Substitutions in a nanobody modelled against an HNH endonuclease motif protein

The binder, a nanobody, covered a surface formed by the target's C-terminal tail, the helix leading into it, and loop and helix segments from earlier in the chain. This surface mixes hydrophobic side chains with lysines and arginines. The target was an HNH endonuclease signature motif containing protein from Gammaproteobacteria, possibly a single domain of it. All structures, and the effect of every substitution, came from computational prediction rather than measurement.

Target sequence: MSKPRISLKKPRNRAFNQQQGRCYYCGTLMWAKSPKEVISKLKVTKKQAESLMCTGEHLTAHRDGGDDSYENIVAACLYCNQKRHKRKDDLSPVKYKALVKRRLEKGRWRNW

Starting nanobody: EVQLVESGGGLVQAGGSLRLSCVASGIGYTLYFMAWYRQPPGNERDWVATILNGSTNYADSVKGRFTVSRDNAKNTLYLQMNSLEPEDTATYYCWDQIRNIWGQGTLVTVSS

The two are predicted to dock like this:
């Protein structure tokens, strides 16, 4: 009998708080409940805030034996999450984080 | 590892101009998501301007008078302040949002 799929909202929210509201990959502040959280604090536009939405991200994918436990879920911004899922290669989260940091250092991660 | 150092503050007459600098130290550093804040004497820190990888946004009170820019070759963020008013008197801080690092501040005093 397959186990009902539980929401990632609880482990994501715990990760969000542990990460002080910052993306695991790029370090940007994120919003969890409302984009107003970042609009008021960062003074970004509503369009810019959309990509700062907090998502749940598996460190080890389910297909590789990962679960939905608190230890396996980190918080990542929507932009980093979507860009990772569009990749054709199979970068580990650690290697992807290093790639994102290199791109940020060169100013080539986000075009706003 | 990364440090932000503001400079360029001082005493200036109303109507005058001043350019603040924020120099970032650190290997491979790019000023990706930066902001200027200011703290008037006896008051809370107020947002002044944001630069997000080329996109800029300004507080209404400074729009048209202040311009934020950056020079990636020098790892320096600038705030050009024109048509200064006594109400612009404050300690000015730069903030790296991605790394959550603040500079020490530089004092700007605008005399009437």
């Amino acid at each position: 009998m397959s186990k009902p799929r539980i929401s990632l909202k609880k482990p994501r929210n715990r990760a969000f708080n542990q990460q002080q509201g910052r993306c695991y990959y790029c370090g940007t502040l994120m919003w969890a409940k409302s984009p107003k959280e970042v609009i008021s604090k960062l003074k970004v536009t509503k369009k810019q805030a959309e990509s700062l939405m907090c998502t749940g991200e598996h460190l080890t994918a389910h297909r590789d034996g990962g679960d939905d436990s608190y230890e396996n879920i980190v918080a990542a911004c929507l932009y980093c999450n979507q860009k990772r899922h569009k990749r054709k290669d199979d970068l580990s989260p650690v290697k992807y984080k290093a790639l994102v940091k290199r791109r940020l250092e060169k100013g080539r991660w986000r075009n706003w | 590892e990364v440090q932000l150092v503001e400079s360029g503050g001082g005493l200036v007459q109303a109507g005058g101009s001043l350019r603040l600098s924020c120099v970032a130290s650190g290997i491979g550093y790019t000023l990706y998501f930066m902001a200027w804040y200011r703290q008037p004497p006896g008051n809370e820190r107020d947002w002044v301007a944001t630069i997000l990888n080329g996109s800029t946004n300004y507080a209404d009170s400074v729009k048209g008078r202040f311009t934020v820019s950056r020079d990636n070759a020098k790892n320096t963020l600038y705030l050009q302040m024109n048509s200064l008013e006594p109400e612009d008197t404050a300690t000015y801080y730069c903030w790296d949002q991605i790394r959550n690092i603040w500079g020490q501040g530089t004092l700007v005093t605008v005399s009437s």

Residues are numbered sequentially along each chain, not by an antibody scheme. Each round made one substitution in the current lead, which at first was the starting nanobody.

Round 1. Leu52→Ser put a small polar residue in the binder's CDR2, where the leucine had packed against target Trp112. The calculation strongly disfavored it, and the lead was unchanged. The variant could not be placed reliably on the target. Serine probably offered too little nonpolar surface to cover the tryptophan ring.

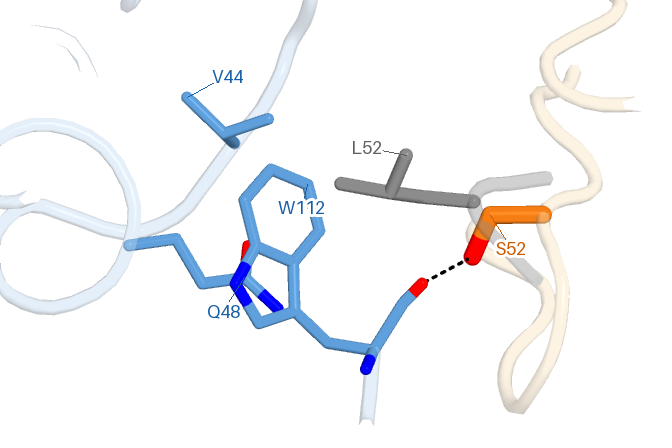
Leu52→Ser near target Val44, Gln48 and Trp112, with the old side chain in gray, the new one in orange and target residues in blue. Each close-up shows one of several predicted models, with close polar atoms joined by dashes; the text goes by what most predictions agree on, which may be fewer bonds.

Round 2. Trp95→Asn replaced a CDR3 side chain that had rested on target Leu29 and Leu42. The result was a large predicted loss, so the tryptophan stayed. No well-defined complex emerged. A broad indole can span both leucines, and a short polar amide presumably left them uncovered.

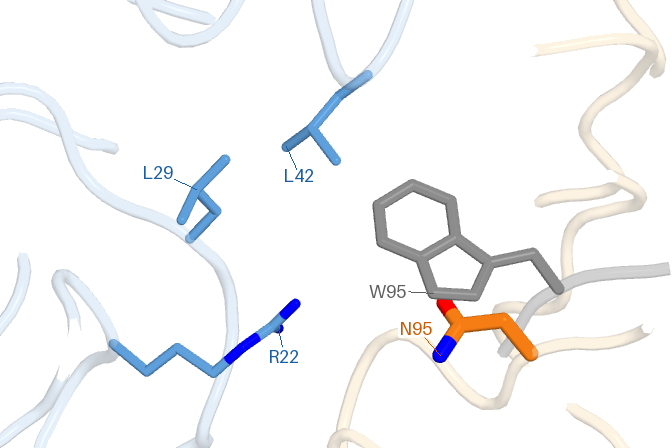
Trp95→Asn with target Arg22, Leu29 and Leu42.

Round 3. Asn53→Asp altered a CDR2 residue that had hydrogen-bonded to the backbone of target Arg110. Predicted affinity decreased sharply, and the substitution was dropped. The variant's position on the target was uncertain. An acid might seem suited to a basic surface, but aspartate cannot donate a hydrogen bond as asparagine does, which would matter if the partner was a backbone carbonyl.

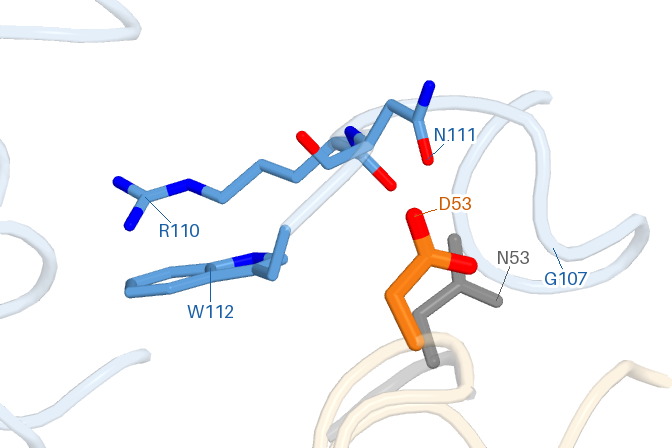
Asn53→Asp, overlaid on the earlier design's pose, with target Gly107, Arg110, Asn111 and Trp112.

Round 4. Leu52→Trp placed a large aromatic at the CDR2 position that touched target Trp112. It was computed to be unfavorable and was not kept. Again there was no dependable binding mode. The penalty was smaller than with serine, suggesting that hydrophobic character counted here but that an indole fitted the space less well than leucine.

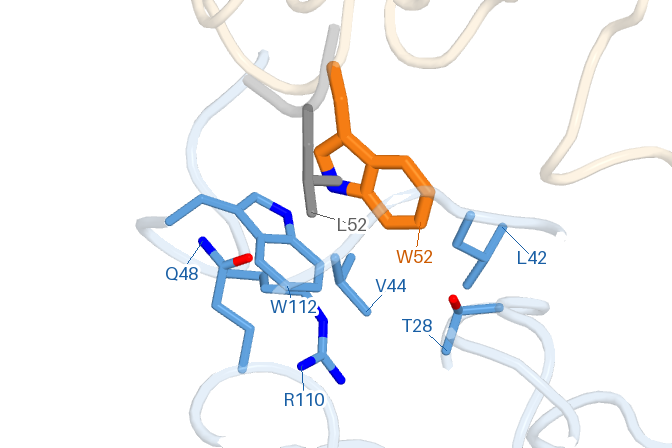
Leu52→Trp with target Thr28, Leu42, Val44, Gln48, Arg110 and Trp112.

Round 5. Tyr29→Lys introduced a positive charge in CDR1, where the tyrosine had only grazed target Glu105. This gave a predicted loss, and the lead stood. The model did not settle on an orientation, and so marginal a contact does not explain the result. Repulsion from the target's nearby basic residues was one possibility, and a role for tyrosine in shaping the loop was another.

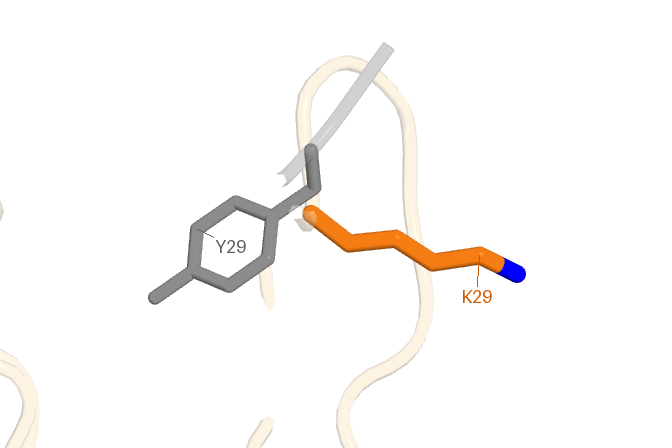
Tyr29→Lys, with no target residue close enough to be drawn.

Round 6. Leu52→Ile kept the size and hydrophobicity of the binder side chain lying against target Trp112, while moving its branch point. The calculation disfavored it, and leucine was retained. The docking was again poorly determined. Since smaller, larger and isomeric replacements had all fared worse, the site appeared to depend on leucine's shape as well as its nonpolar character.

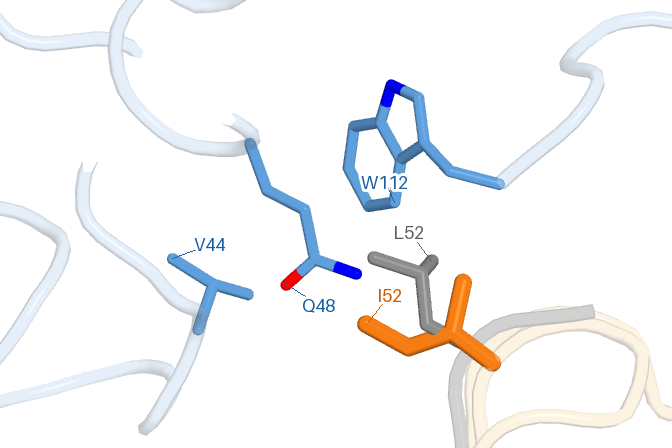
Leu52→Ile with target Val44, Gln48 and Trp112.

Round 7. Arg99→Pro changed a CDR3 residue that had made only glancing contact with target Glu105. It was computed to be strongly unfavorable and was discarded. No trustworthy pose was obtained, and the old contact seemed too slight to account for that. Proline restricts the backbone and removes its amide hydrogen, so it may have distorted the loop that presented binder Gln97, Ile98 and Asn100 to the target.

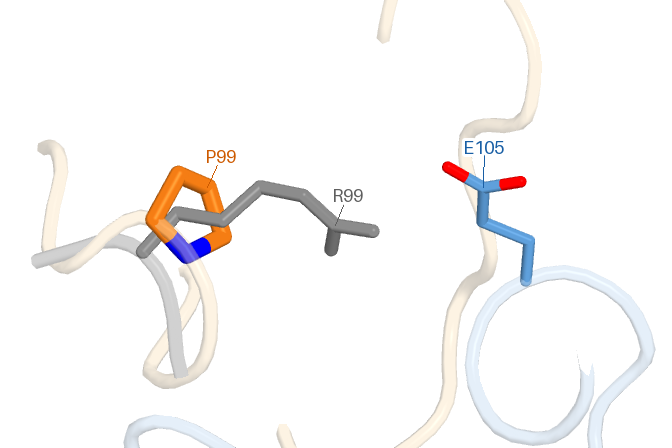
Arg99→Pro, overlaid on the earlier design's pose, with target Glu105.

Round 8. Ser55→Gly removed a CDR2 side chain that had brushed target Gln48 and Trp112. Predicted affinity increased, and this variant became the current lead. Gly55 itself made no persistent contact with the target, but binder Asn53 gained a main-chain hydrogen bond with the backbone of target Trp112. The benefit was probably indirect: glycine permits backbone angles that other residues resist, and may have let the loop settle against the target's tail.

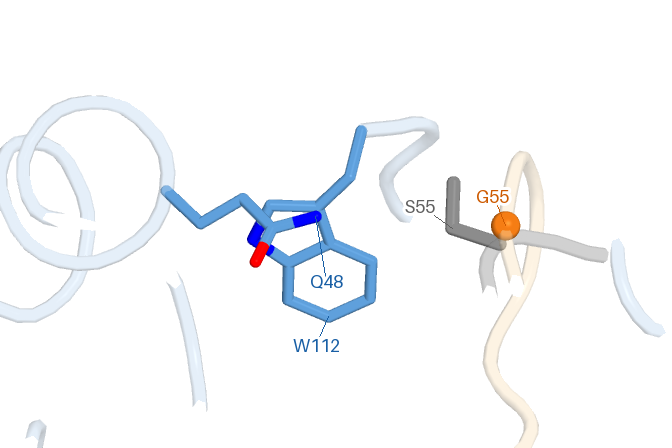
Ser55→Gly with target Gln48 and Trp112.

Round 9. Thr30→Trp enlarged a CDR1 residue that had hydrogen-bonded to the backbone of target Glu105 and lain against Glu105, Lys106 and Gly107. The calculation favored it, and it joined Gly55 in the current lead. Trp30 packed on target Lys106 and Gly107, without the threonine's contacts to Glu105. Binder Tyr32 exchanged its hydrogen bond to the backbone of target Arg110 for bonds to the backbone of Arg103 and Arg108, while binder Asn53 lost its bonds to target Gly107 and Trp112. A flat ring suits a lysine's aliphatic stem and the exposed backbone at a glycine, and that packing may have outweighed the lost bonds.

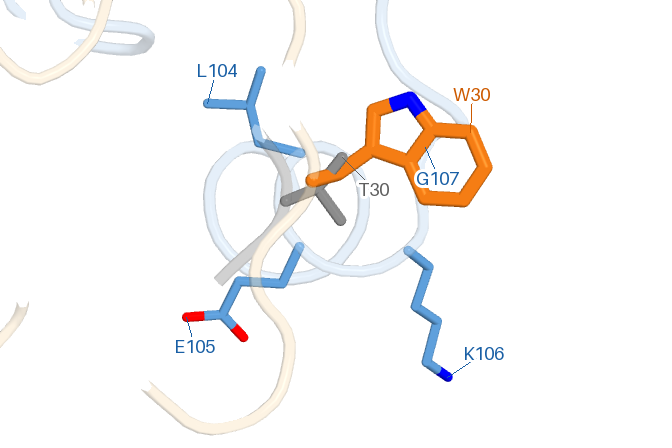
Thr30→Trp with target Leu104, Glu105, Lys106 and Gly107.

Round 10. Tyr32→Arg replaced a CDR1 residue that had hydrogen-bonded to the backbone of target Arg103, Leu104, Arg108 and Trp109, and packed against Leu104, Gly107 and Trp109. A large predicted loss followed, leaving the lead as it was. The variant had no reliable placement. Arginine can donate hydrogen bonds, but it probably could not reproduce the fit of a rigid ring tipped with a hydroxyl, and it brought positive charge to an arginine-rich segment.

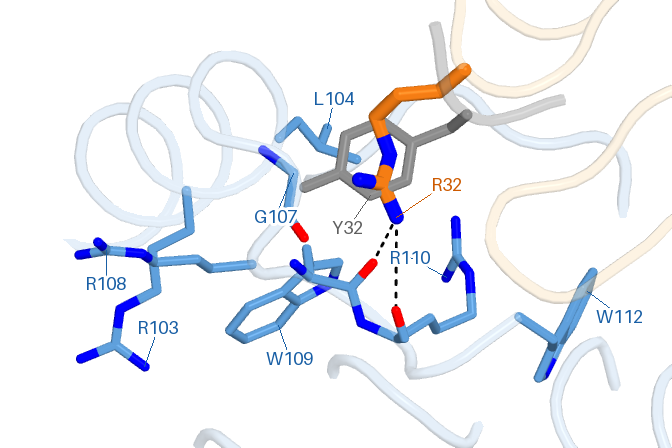
Tyr32→Arg with target Arg103, Leu104, Gly107, Arg108, Trp109, Arg110 and Trp112.

Round 11. Ile98→Thr made a CDR3 side chain smaller and more polar where it had packed on target Thr28. Predicted affinity fell steeply, and isoleucine was kept. Thr98 lay against target Leu104 instead. Its neighbor Gln97 picked up packing on target Thr28, but lost its hydrogen bond to Arg22 and both its packing and its hydrogen bond with Leu29. New hydrogen bonds from binder Tyr37 and Asn53 to the backbone of target Lys41 and Trp112, respectively, did not compensate. Isoleucine may have served partly to hold Gln97 in position.

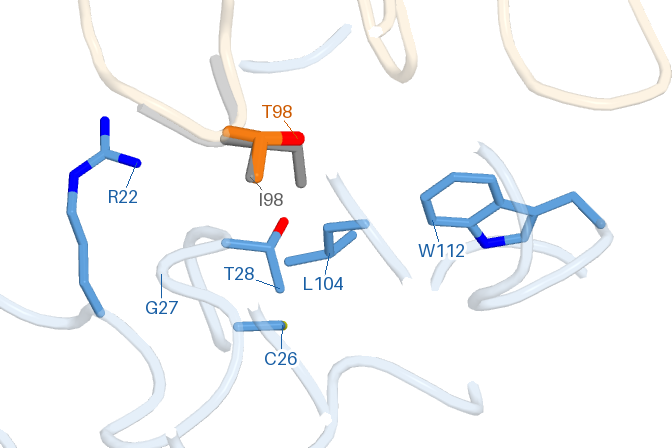
Ile98→Thr with target Arg22, Cys26, Gly27, Thr28, Leu104 and Trp112.

Round 12. Gln97→Arg changed that CDR3 glutamine itself, which had hydrogen-bonded to target Arg22, Thr28 and the backbone of Leu29, and packed on Leu29 and Leu42. The calculation disfavored it by a wide margin, and the lead did not change. No convincing complex was predicted. Glutamine's amide both donates and accepts hydrogen bonds, whereas arginine's side chain only donates, is longer, and would likely be repelled by target Arg22.

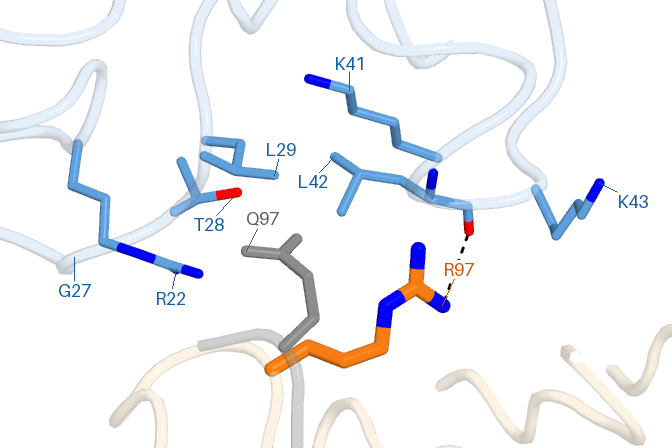
Gln97→Arg with target Arg22, Gly27, Thr28, Leu29, Lys41, Leu42 and Lys43.

Round 13. Asn53→Ser shortened the CDR2 side chain that hydrogen-bonded to the backbone of target Arg110. This was a predicted gain, and the current lead now carried Ser53 alongside Trp30 and Gly55. The serine packed on target Asn111 and hydrogen-bonded to the backbone of Trp112. Binder Thr50 gained a bond to the backbone of target Leu42, while binder Tyr32 lost its bond to Trp109. Unlike aspartate, serine remains a neutral donor, and its small size may have let CDR2 sit closer to the end of the target chain.

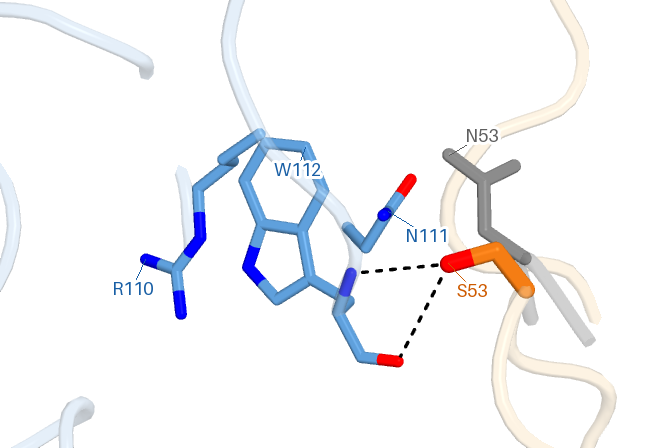
Asn53→Ser with target Arg110, Asn111 and Trp112.

Round 14. Tyr29→Arg returned to the CDR1 position at the fringe of target Glu105. It was computed to be highly unfavorable and was set aside. Arg29 also made only marginal contact with the glutamate, while binder Tyr32 lost its hydrogen bond to target Leu104 and its packing on Leu104 and Trp112. Together with the lysine result, this suggested that removing the tyrosine or adding positive charge unsettled CDR1, though the two causes could not be separated.

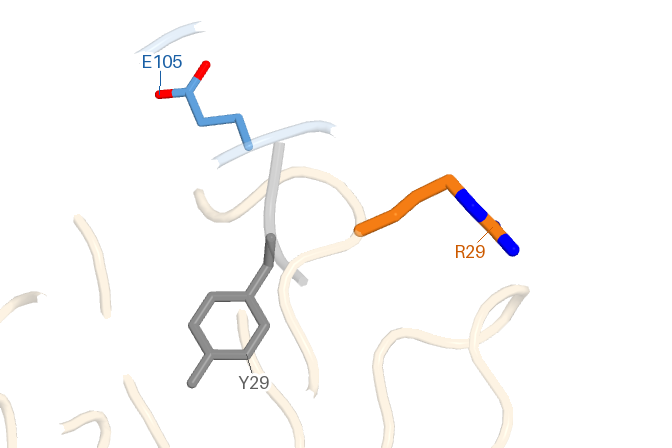
Tyr29→Arg with target Glu105.

Round 15. Phe33→Met put a flexible chain in place of a CDR1 ring that had packed against target Leu42, Val44 and Trp112. The predicted loss was large, and phenylalanine stayed. Met33 kept only the Trp112 contact. Binder Leu52 now touched target Val44, but binder Tyr32 lost its bond to target Leu104 and its packing on Trp112, and binder Ser53 no longer packed on target Asn111. The ring had apparently bridged separate hydrophobic parts of the target in a way the narrower methionine could not.

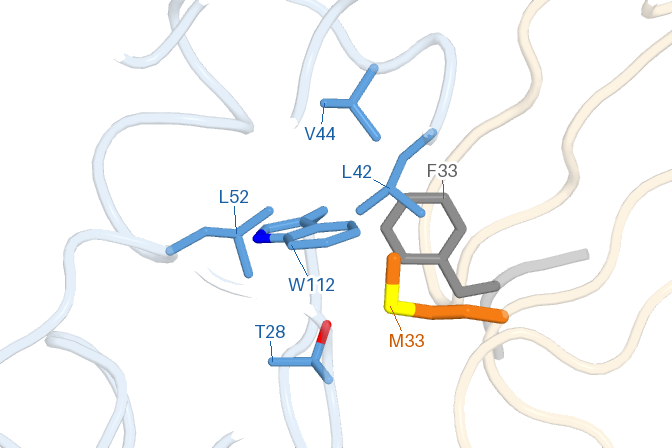
Phe33→Met with target Thr28, Leu42, Val44, Leu52 and Trp112.

Round 16. Gly28→Asn added a side chain in CDR1, where the glycine had lightly touched target Leu104 and Glu105. Predicted affinity decreased, so the substitution was not adopted. Asn28 retained only a faint contact with Glu105. The contacts offered little explanation, although the loop may have needed glycine's flexibility.

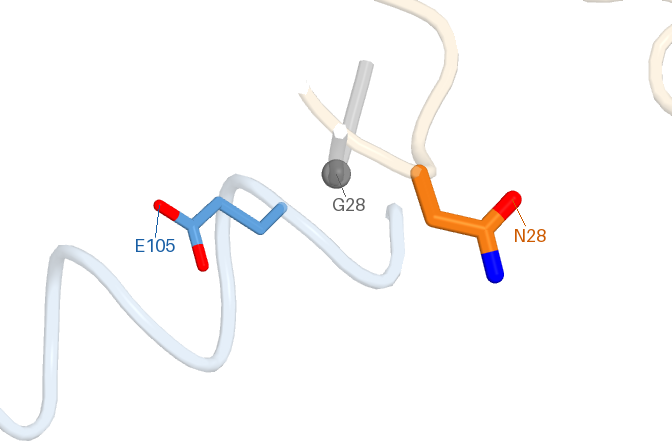
Gly28→Asn with target Glu105.

The best design overall was the lead from round 13, carrying Thr30→Trp, Asn53→Ser and Ser55→Gly. The calculation strongly favored it over the starting nanobody, though its modelled interface was only moderately confident.

Final nanobody: EVQLVESGGGLVQAGGSLRLSCVASGIGYWLYFMAWYRQPPGNERDWVATILSGGTNYADSVKGRFTVSRDNAKNTLYLQMNSLEPEDTATYYCWDQIRNIWGQGTLVTVSS

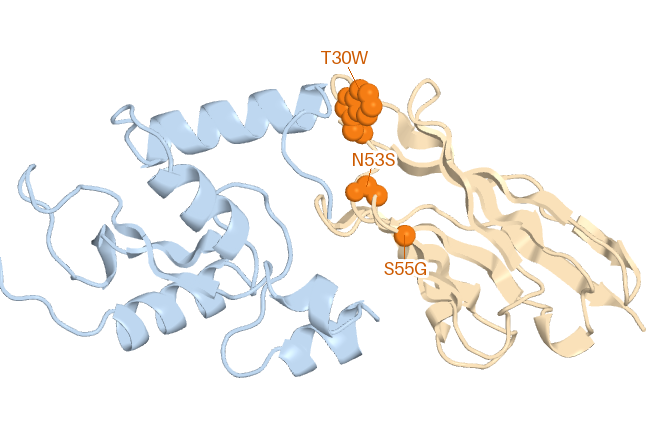
The whole final complex, with the target in pale blue, the binder in pale orange and the side chains that differ from the start as orange spheres.

The predictions favored a binder that covers the target's hydrophobic residues with closely matched side chains: Trp95 over target Leu29 and Leu42, Phe33 across target Leu42, Val44 and Trp112, and Leu52 and Ile98 against target Trp112, with Ile98 also on target Thr28. At the end of the target's last helix they favored aromatics, with Trp30 on target Lys106 and Gly107 and Tyr32 against target Leu104 and Gly107. Polar contacts were best made by neutral residues, namely Gln97 at target Arg22, Thr28 and Leu29, and Ser53 at the backbone of target Trp112. Binder Trp47, Thr50, Asn57 and Asn100 also contacted the target in the final model but were never varied.

Away from the main contacts, the predictions favored glycine at binder positions 28 and 55 and tyrosine at 29. They argued against positive charge at binder positions 29, 32 and 97, aspartate at 53, proline at 99, and smaller or reshaped side chains at 33, 52, 95 and 98.